# Minibinder design against a Halobellus transcriptional regulator

The target was a winged helix-turn-helix transcriptional regulator from Halobellus.

Target sequence: MNILLGNRTHVIERIENEVEMLERHLRVLRLVIRNEPIGIVQLADELSIPDHKVRYSLRVLEEEGLIEPTDRGATTTDDLRTYLNGANDRIDGLRERVGALAIGGGSGDRDNAATADTRASEP

Starting binder: SREEEAEEYFEEHKEEFKGMTEEEVEKFINDQELEAAEEENAENANENWLFFSTLRKKIKKLKSQ

Structure prediction before any mutation:
């Protein structure tokens, strides 16, 4: 399978979609942290997104153990701080890895010789 | 409470859940949650979420034993 011709575009697009979903989940989480307990309808209103997207994000966050439902809405769990410390470090690492990616043409303007050396060695 | 209602529902249907595959359970619960969502408002949306969250946890524990 030649991933570099067609599937590379699909791979990058899939990653972009996952980042967009992560962004929504984190926006929901931040509002729960600031306003707990907070309900689905208020979250949807604050974020200007449909209730079903909020419900999906809440389910993801609950499955990861970061929030829990109550009759008054979402609240955070005792595990939140520990999880976020690990997650933030991983996100920082991903930022560095993504920033180092180049496939020849994209940064071909070559303002810096060190950058050019890095690109010559990849697929 | 909605947690107690979910626990009662689970116990009442426990043998049915034992006889279902994980796929059948997921479809059943998702269908029930969708039906409840058709009549949701600000007050009962959180209660429905709590009910189905509790029910899913009980079934997951049952299936892992």
């Amino acid at each position: 399978m030649n991933i570099l011709l067609g599937n590379r575009t699909h791979v990058i697009e899939r990653i972009e979609n996952e980042v967009e979903m992560l962004e929504r989940h984190l926006r929901v989480l931040r509002l729960v942290i600031r306003n707990e307990p907070i309900g689905i309808v208020q979250l949807a209103d604050e974020l200007s997104i449909p209730d079903h997207k909020v419900r999906y994000s809440l389910r993801v966050l609950e499955e990861e153990g970061l929030i829990e439902p109550t009759d008054r809405g979402a609240t955070t769990t005792d595990d939140l701080r520990t999880y976020l410390n690990g997650a933030n470090d991983r996100i920082d690492g991903l930022r560095e890895r993504v920033g180092a990616l180049a496939i020849g043409g994209g940064s071909g303007d070559r303002d810096n010789a060190a950058t050019a050396d890095t690109r010559a060695s990849e697929p | 409470s909605r947690e107690e209602e979910a626990e009662e529902y689970f116990e009442e249907h426990k043998e049915e859940f034992k006889g279902m595959t994980e796929e059948e359970v997921e479809k059943f619960i998702n269908d029930q949650e969708l039906e409840a969502a058709e009549e949701e408002n600000a007050e009962n949306a959180n209660e429905n979420w709590l009910f189905f969250s509790t029910l899913r946890k009980k079934i997951k524990k049952l299936k892992s034993q």

All structures and binding effects described here were computed, not measured.

## 1. Positions 34, 42 and 46

The first candidate combined L to D at position 34, A to G at position 42 and N to D at position 46. Binder L34 had no stable contact, A42 rested against target V41, and N46 touched target G73 and hydrogen-bonded to the I40 backbone.

Predicted affinity rose sharply, making this the working design. D46 kept those contacts and added target G39, G42 only grazed V41, and D34 made no lasting contact. Binder W49 gained target E68, while binder E40 lost its salt bridge to target R55. No single substitution could be credited.

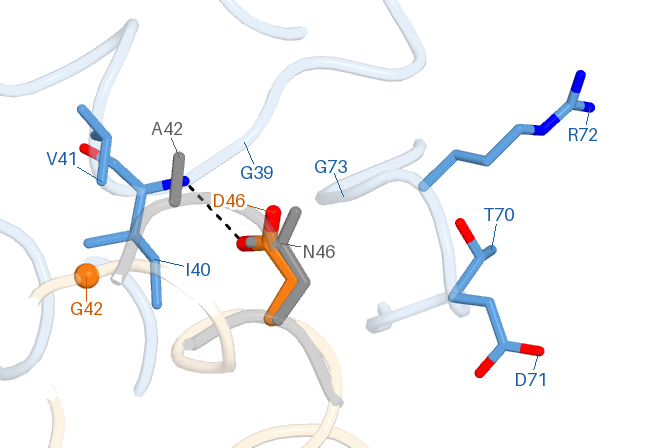
N46D and A42G near target G39, I40, V41 and G73, with old side chains gray, new ones orange and target residues blue. These views use one predicted model apiece and draw its polar contacts as dashes; the discussion ignores those that don't recur across predictions.

## 2. Position 53

Next came S to L at position 53, where the serine hydrogen-bonded to target E62 and touched P69.

The substitution severely compromised predicted affinity, and the model could not place the binder reliably. Leucine probably crowded the site while offering E62 no hydrogen bond.

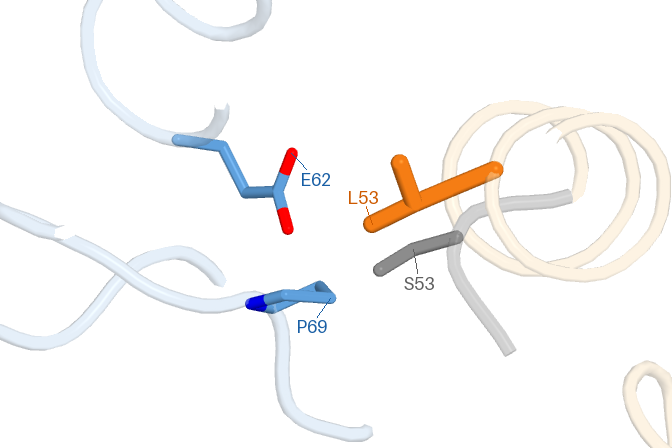
S53L with target E62 and P69.

## 3. Position 46

This candidate tried D to T at position 46. The aspartate lay against target G39 and G73, hydrogen-bonded to the I40 backbone.

With threonine, predicted binding weakened greatly. The hydrogen bond and G73 contact survived, and binder R56 gained target R59, but G39 was lost. A branch so near the backbone may have suited these glycine-bearing loops poorly.

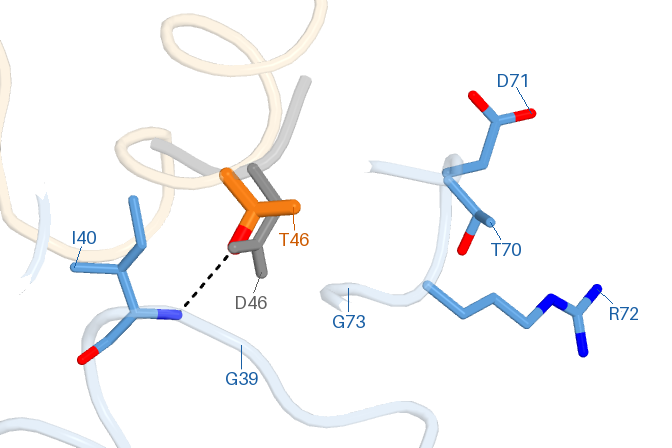
D46T with target G39, I40 and G73.

## 4. Position 63

K to L at position 63 changed a third-helix residue with no stable target contact.

Once it was made, the predicted interaction was strengthened, and this became the working design. L63 also stayed off the target, but the binder's second helix engaged: N30 met target R59, E33 met R55, and D34 formed a salt bridge with R55. The effect was presumably indirect, perhaps through helix packing or overall charge.

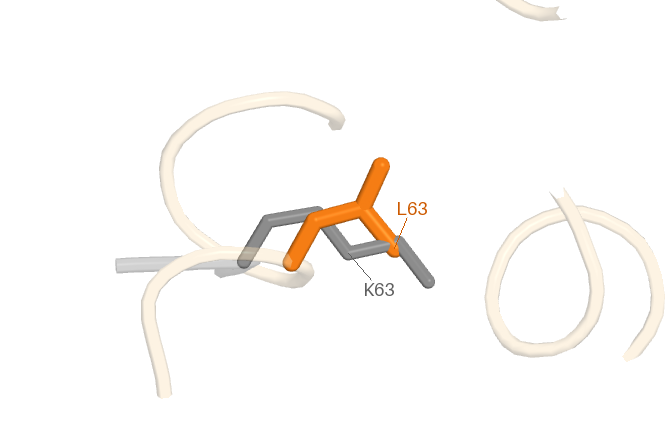
K63L, with no target residue near enough to be drawn.

## 5. Position 49

The substitution here was W to L at position 49. The tryptophan nestled among target I40, L58, E62, I67, E68, P69 and A74, and hydrogen-bonded to E62.

The variant showed far poorer predicted binding and no dependable binding geometry. Leucine, though hydrophobic, likely left the site underfilled, and it lacked the indole NH.

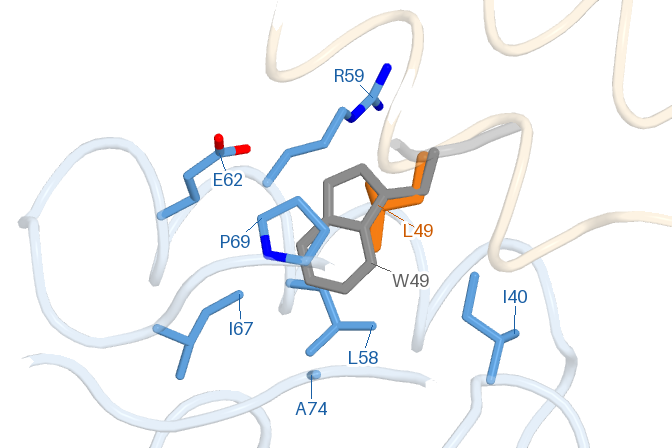
W49L with target I40, L58, E62, I67, P69 and A74.

## 6. Position 46

D to V at position 46 replaced the aspartate contacting target G39, I40 and G73.

Predicted affinity fell steeply relative to the working design, leaving the binder's position uncertain. Valine branches like threonine and has no side-chain hydrogen-bonding group, which probably made it a poor partner for the target backbone.

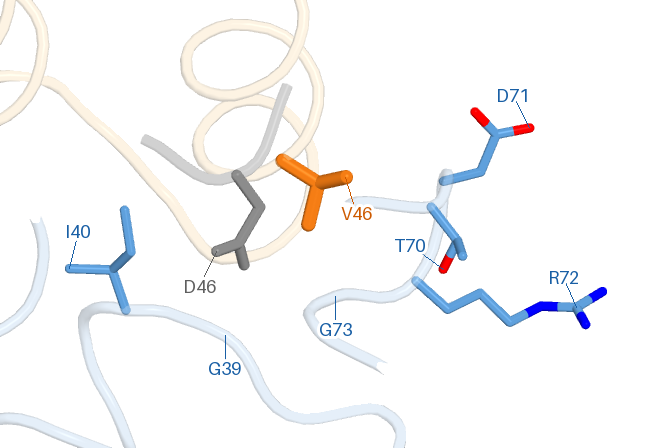
D46V with target G39, I40 and G73.

## 7. Position 56

Next was R to K at position 56. The arginine formed a salt bridge with target E62 but also sat near the positive target R59.

The substitution boosted predicted affinity and was carried forward. K56 made no lasting contact, binder K57 took over the bridge to E62, and S53 lost target P69. The design may have kept the attraction while shedding the repulsion.

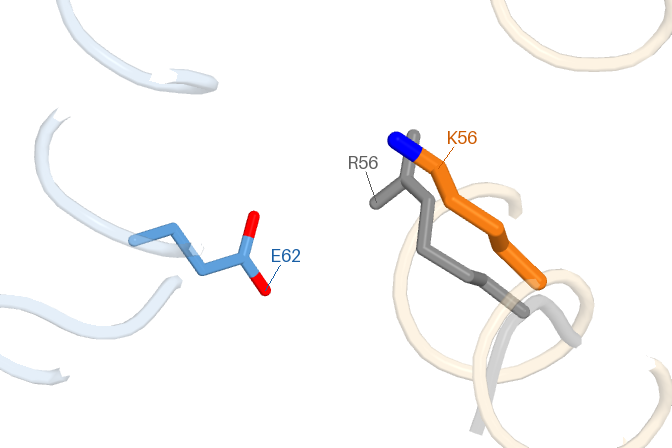
R56K with target E62.

## 8. Position 33

This candidate made E to M at position 33, whose glutamate leaned on target R55 and formed a salt bridge with R59.

When it was applied, predicted binding weakened. M33 merely touched R59, and the bridges from binder D34 to R55 and binder K57 to target E62 vanished. New R55 contacts from binder A37 and E40 apparently did not make up for the missing charge.

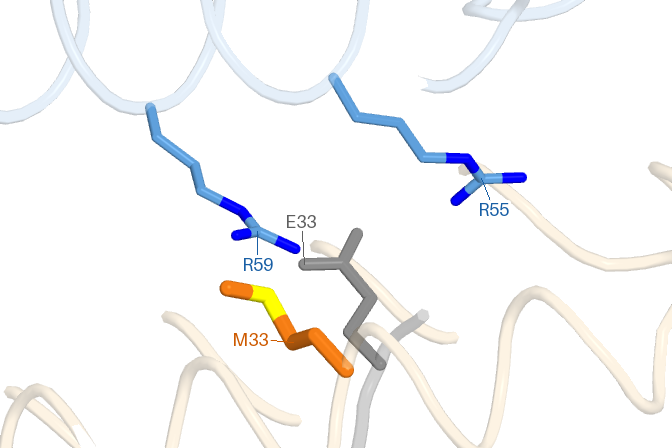
E33M with target R55 and R59.

## 9. Position 49

W to E at position 49 exchanged the ring that lay among target I40, L58, I67 and P69 and bonded to E62.

The modelled interaction was badly undermined, with no credible bound arrangement. A carboxylate was likely costly in this largely nonpolar site, especially beside E62.

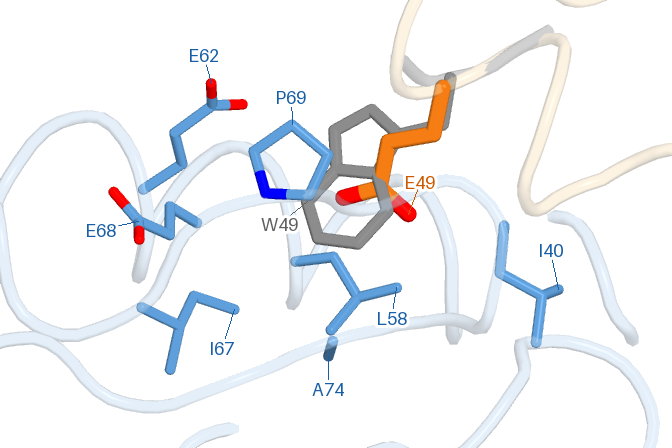
W49E laid onto the earlier design's pose, with target I40, L58, E62 and P69.

## 10. Position 30

N to D at position 30 altered a residue resting on target R59.

The variant showed essentially unchanged predicted binding, so N30 stayed. D30 kept the contact and added a salt bridge to R59, perhaps a redundant one, since binder E33 already paired with that arginine.

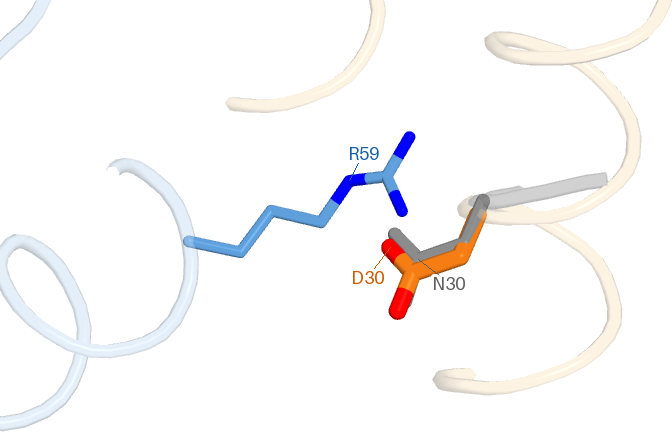
N30D with target R59.

## 11. Positions 46, 53 and 57

This candidate combined D to E at position 46, S to R at position 53 and K to H at position 57. Binder D46 contacted target G39, I40 and G73, while S53 hydrogen-bonded to target E62 and K57 formed a salt bridge with it.

Predicted affinity decreased drastically, and no trustworthy complex emerged. Added bulk at 46 and 53 or lost charge at 57 could each have contributed.

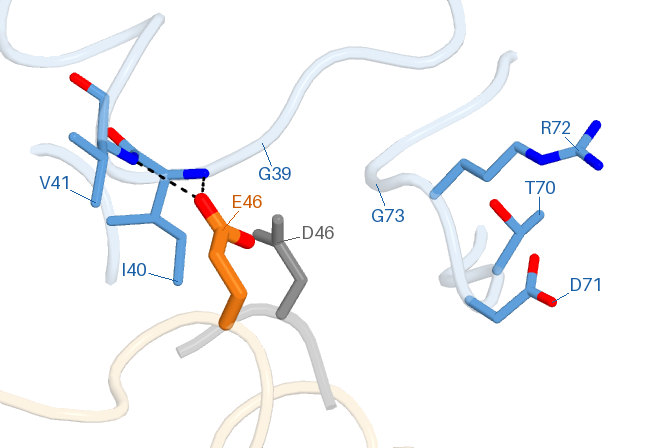
D46E with target G39, I40, V41 and G73.

## 12. Position 46

D to F at position 46 put an aromatic ring where aspartate had met target G39, G73 and the I40 backbone.

The substitution heavily compromised predicted affinity, and the binder found no settled placement. The ring was probably too large for this close approach to the target's loops.

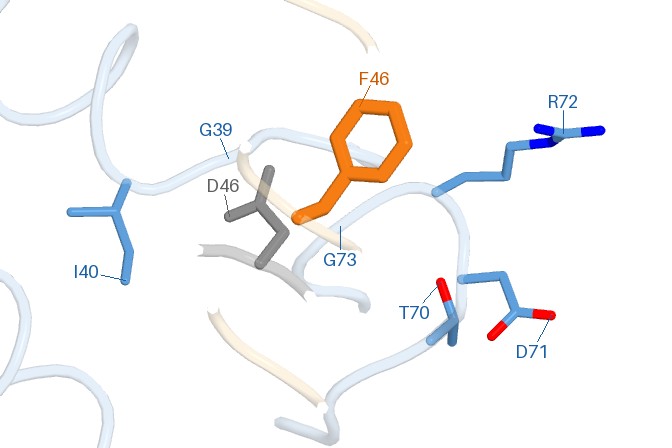
D46F with target G39, I40 and G73.

## 13. Position 46

D to K at position 46 reversed the charge beside target G39, I40 and G73.

With lysine, predicted binding was much weaker and the docking ambiguous. I40 begins a helix, where exposed backbone NH groups generally welcome a carboxylate, so a long cation was plausibly a mismatch.

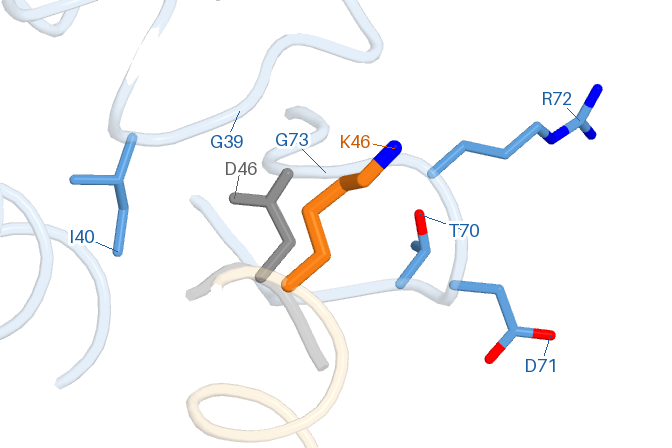
D46K with target G39, I40 and G73.

## 14. Positions 46, 50 and 57

D to M at position 46 came with L to Y at position 50 and K to H at position 57. Binder D46 met target G39, I40 and G73, L50 covered target P69, T70 and D71, and K57 paired with target E62.

Once these were made, the predicted interaction was severely undermined, without a reliable geometry. Earlier candidates made losing D46 a suspect, but the tyrosine and histidine could not be judged separately.

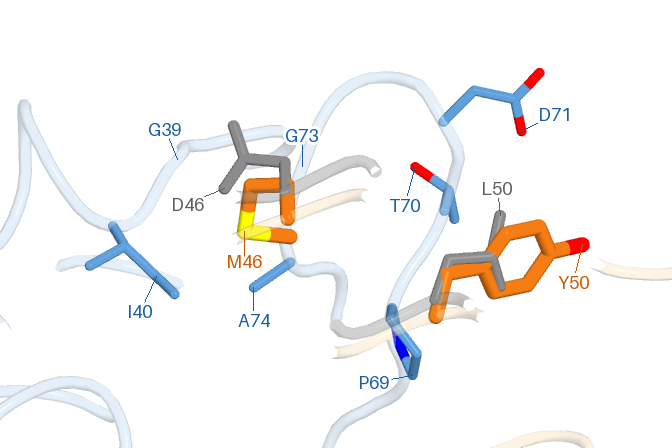
D46M and L50Y with target G39, I40, P69, T70, D71 and G73.

## 15. Position 30

N to T at position 30 replaced the asparagine touching target R59.

The variant showed about the same predicted binding and was not adopted. T30 still touched R59. Binder K57 lost its bridge to target E62, while binder K60 gained one to target E63, which binder E26 also approached. Position 30 seemed tolerant of small polar residues.

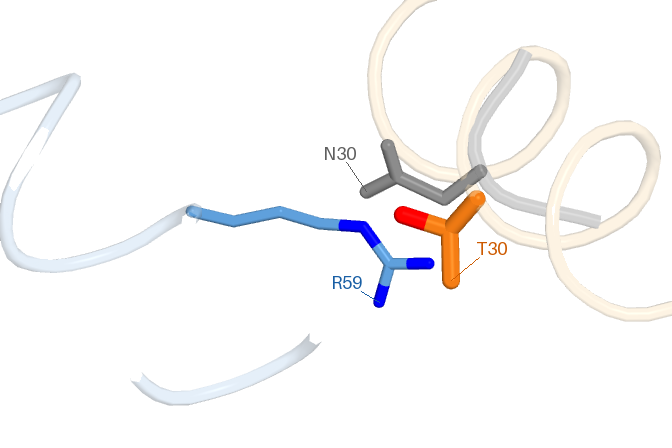
N30T with target R59.

## 16. Position 46

D to E at position 46, on its own, lengthened the acid contacting target G39, I40 and G73.

Predicted affinity decreased against the working design. E46 kept those contacts, including the backbone hydrogen bond, but binder W49 lost I40. The extra methylene may have nudged the helix outward, suggesting that length mattered as well as charge.

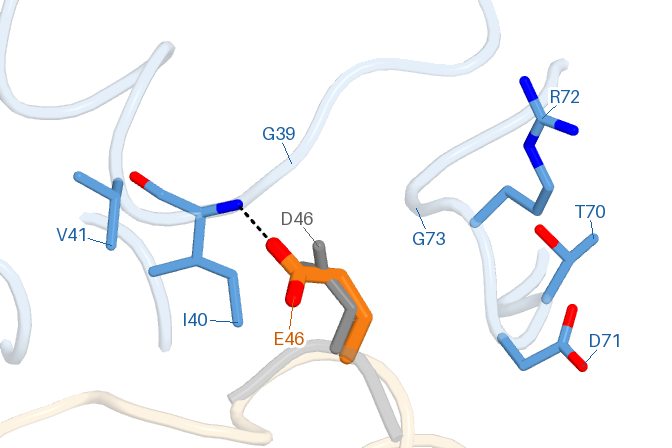
D46E with target G39, I40, V41 and G73.

## 17. Position 53

S to D at position 53 changed the serine hydrogen-bonded to target E62.

The substitution compromised predicted affinity. D53 pressed against target P69 and the like-charged E62, and binder W49 lost both its I40 contact and its hydrogen bond to E62. As with leucine, a larger residue unable to donate to E62 seemed to fit poorly.

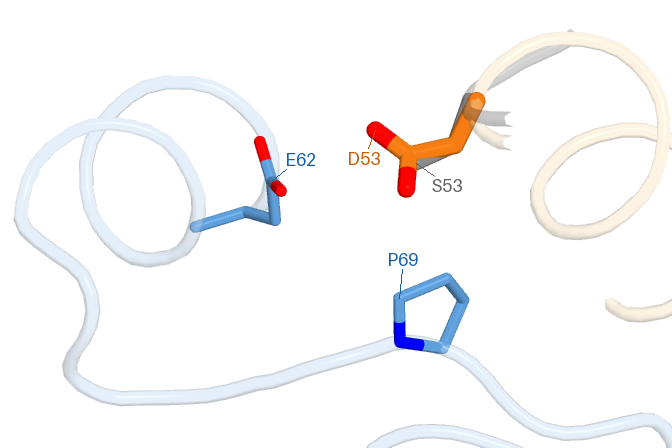
S53D with target E62 and P69.

## 18. Position 49

W to D at position 49 swapped out the indole that spanned target I40, L58, I67, P69 and A74 and bonded to E62.

When it was applied, predicted binding weakened enormously, and no convincing complex formed. Like leucine and glutamate, aspartate presumably could neither fill the site nor donate the hydrogen bond.

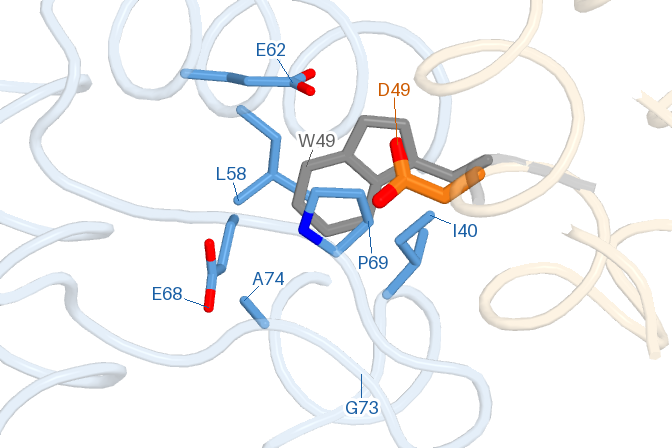
W49D laid onto the earlier design's pose, with target I40, L58, E62 and P69.

## 19. Position 33

E to D at position 33 shortened the acid that touched target R55 and bridged to R59.

The predicted interaction was roughly preserved, and E33 stayed. D33 kept the R59 bridge but lost R55, and binder W49 lost target E68. Set beside methionine, this suggested that charge mattered more than length here.

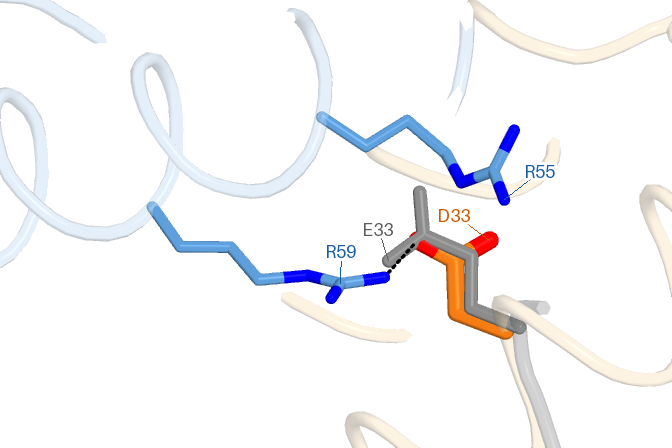
E33D with target R55 and R59.

## What the predictions favor

The best design was candidate 7, carrying L34D, A42G, N46D, R56K and K63L. It had a confidently modelled interface and far better predicted binding than the start.

Final binder: SREEEAEEYFEEHKEEFKGMTEEEVEKFINDQEDEAAEEENGENADENWLFFSTLKKKIKKLLSQ

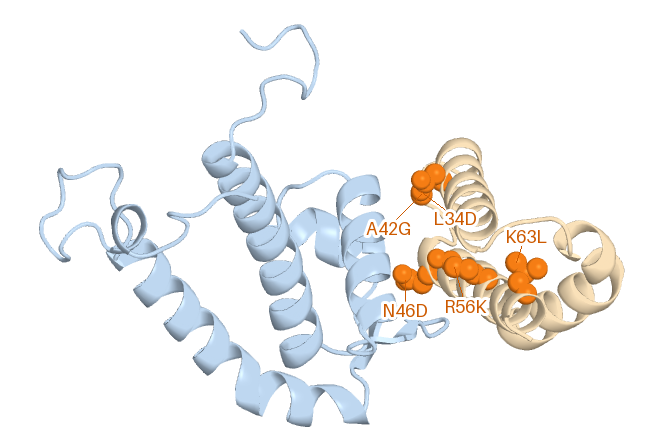
The final complex, with the target pale blue, the binder pale orange and side chains changed from the start as orange spheres.

The predictions favored an interface centred on the binder's third helix. Position 49 wanted tryptophan, filling the site around target I40, L58, I67 and P69 and bonding to E62. Position 46 wanted a short acid against target G39, G73 and the I40 backbone, and position 53 a small hydrogen-bond donor for E62. Binder L50 covered target P69 to D71, though it was never varied alone.

Around this core, the favored design paired binder acids at 33 and 34 with target R55 and R59, and binder K57 with target E62. It preferred lysine to arginine at 56 and, indirectly, leucine at 63, while 30 accepted several small polar residues. The things to avoid were smaller or acidic residues at 49, branched, longer or positive ones at 46, bulk or negative charge at 53, and loss of the acid at 33.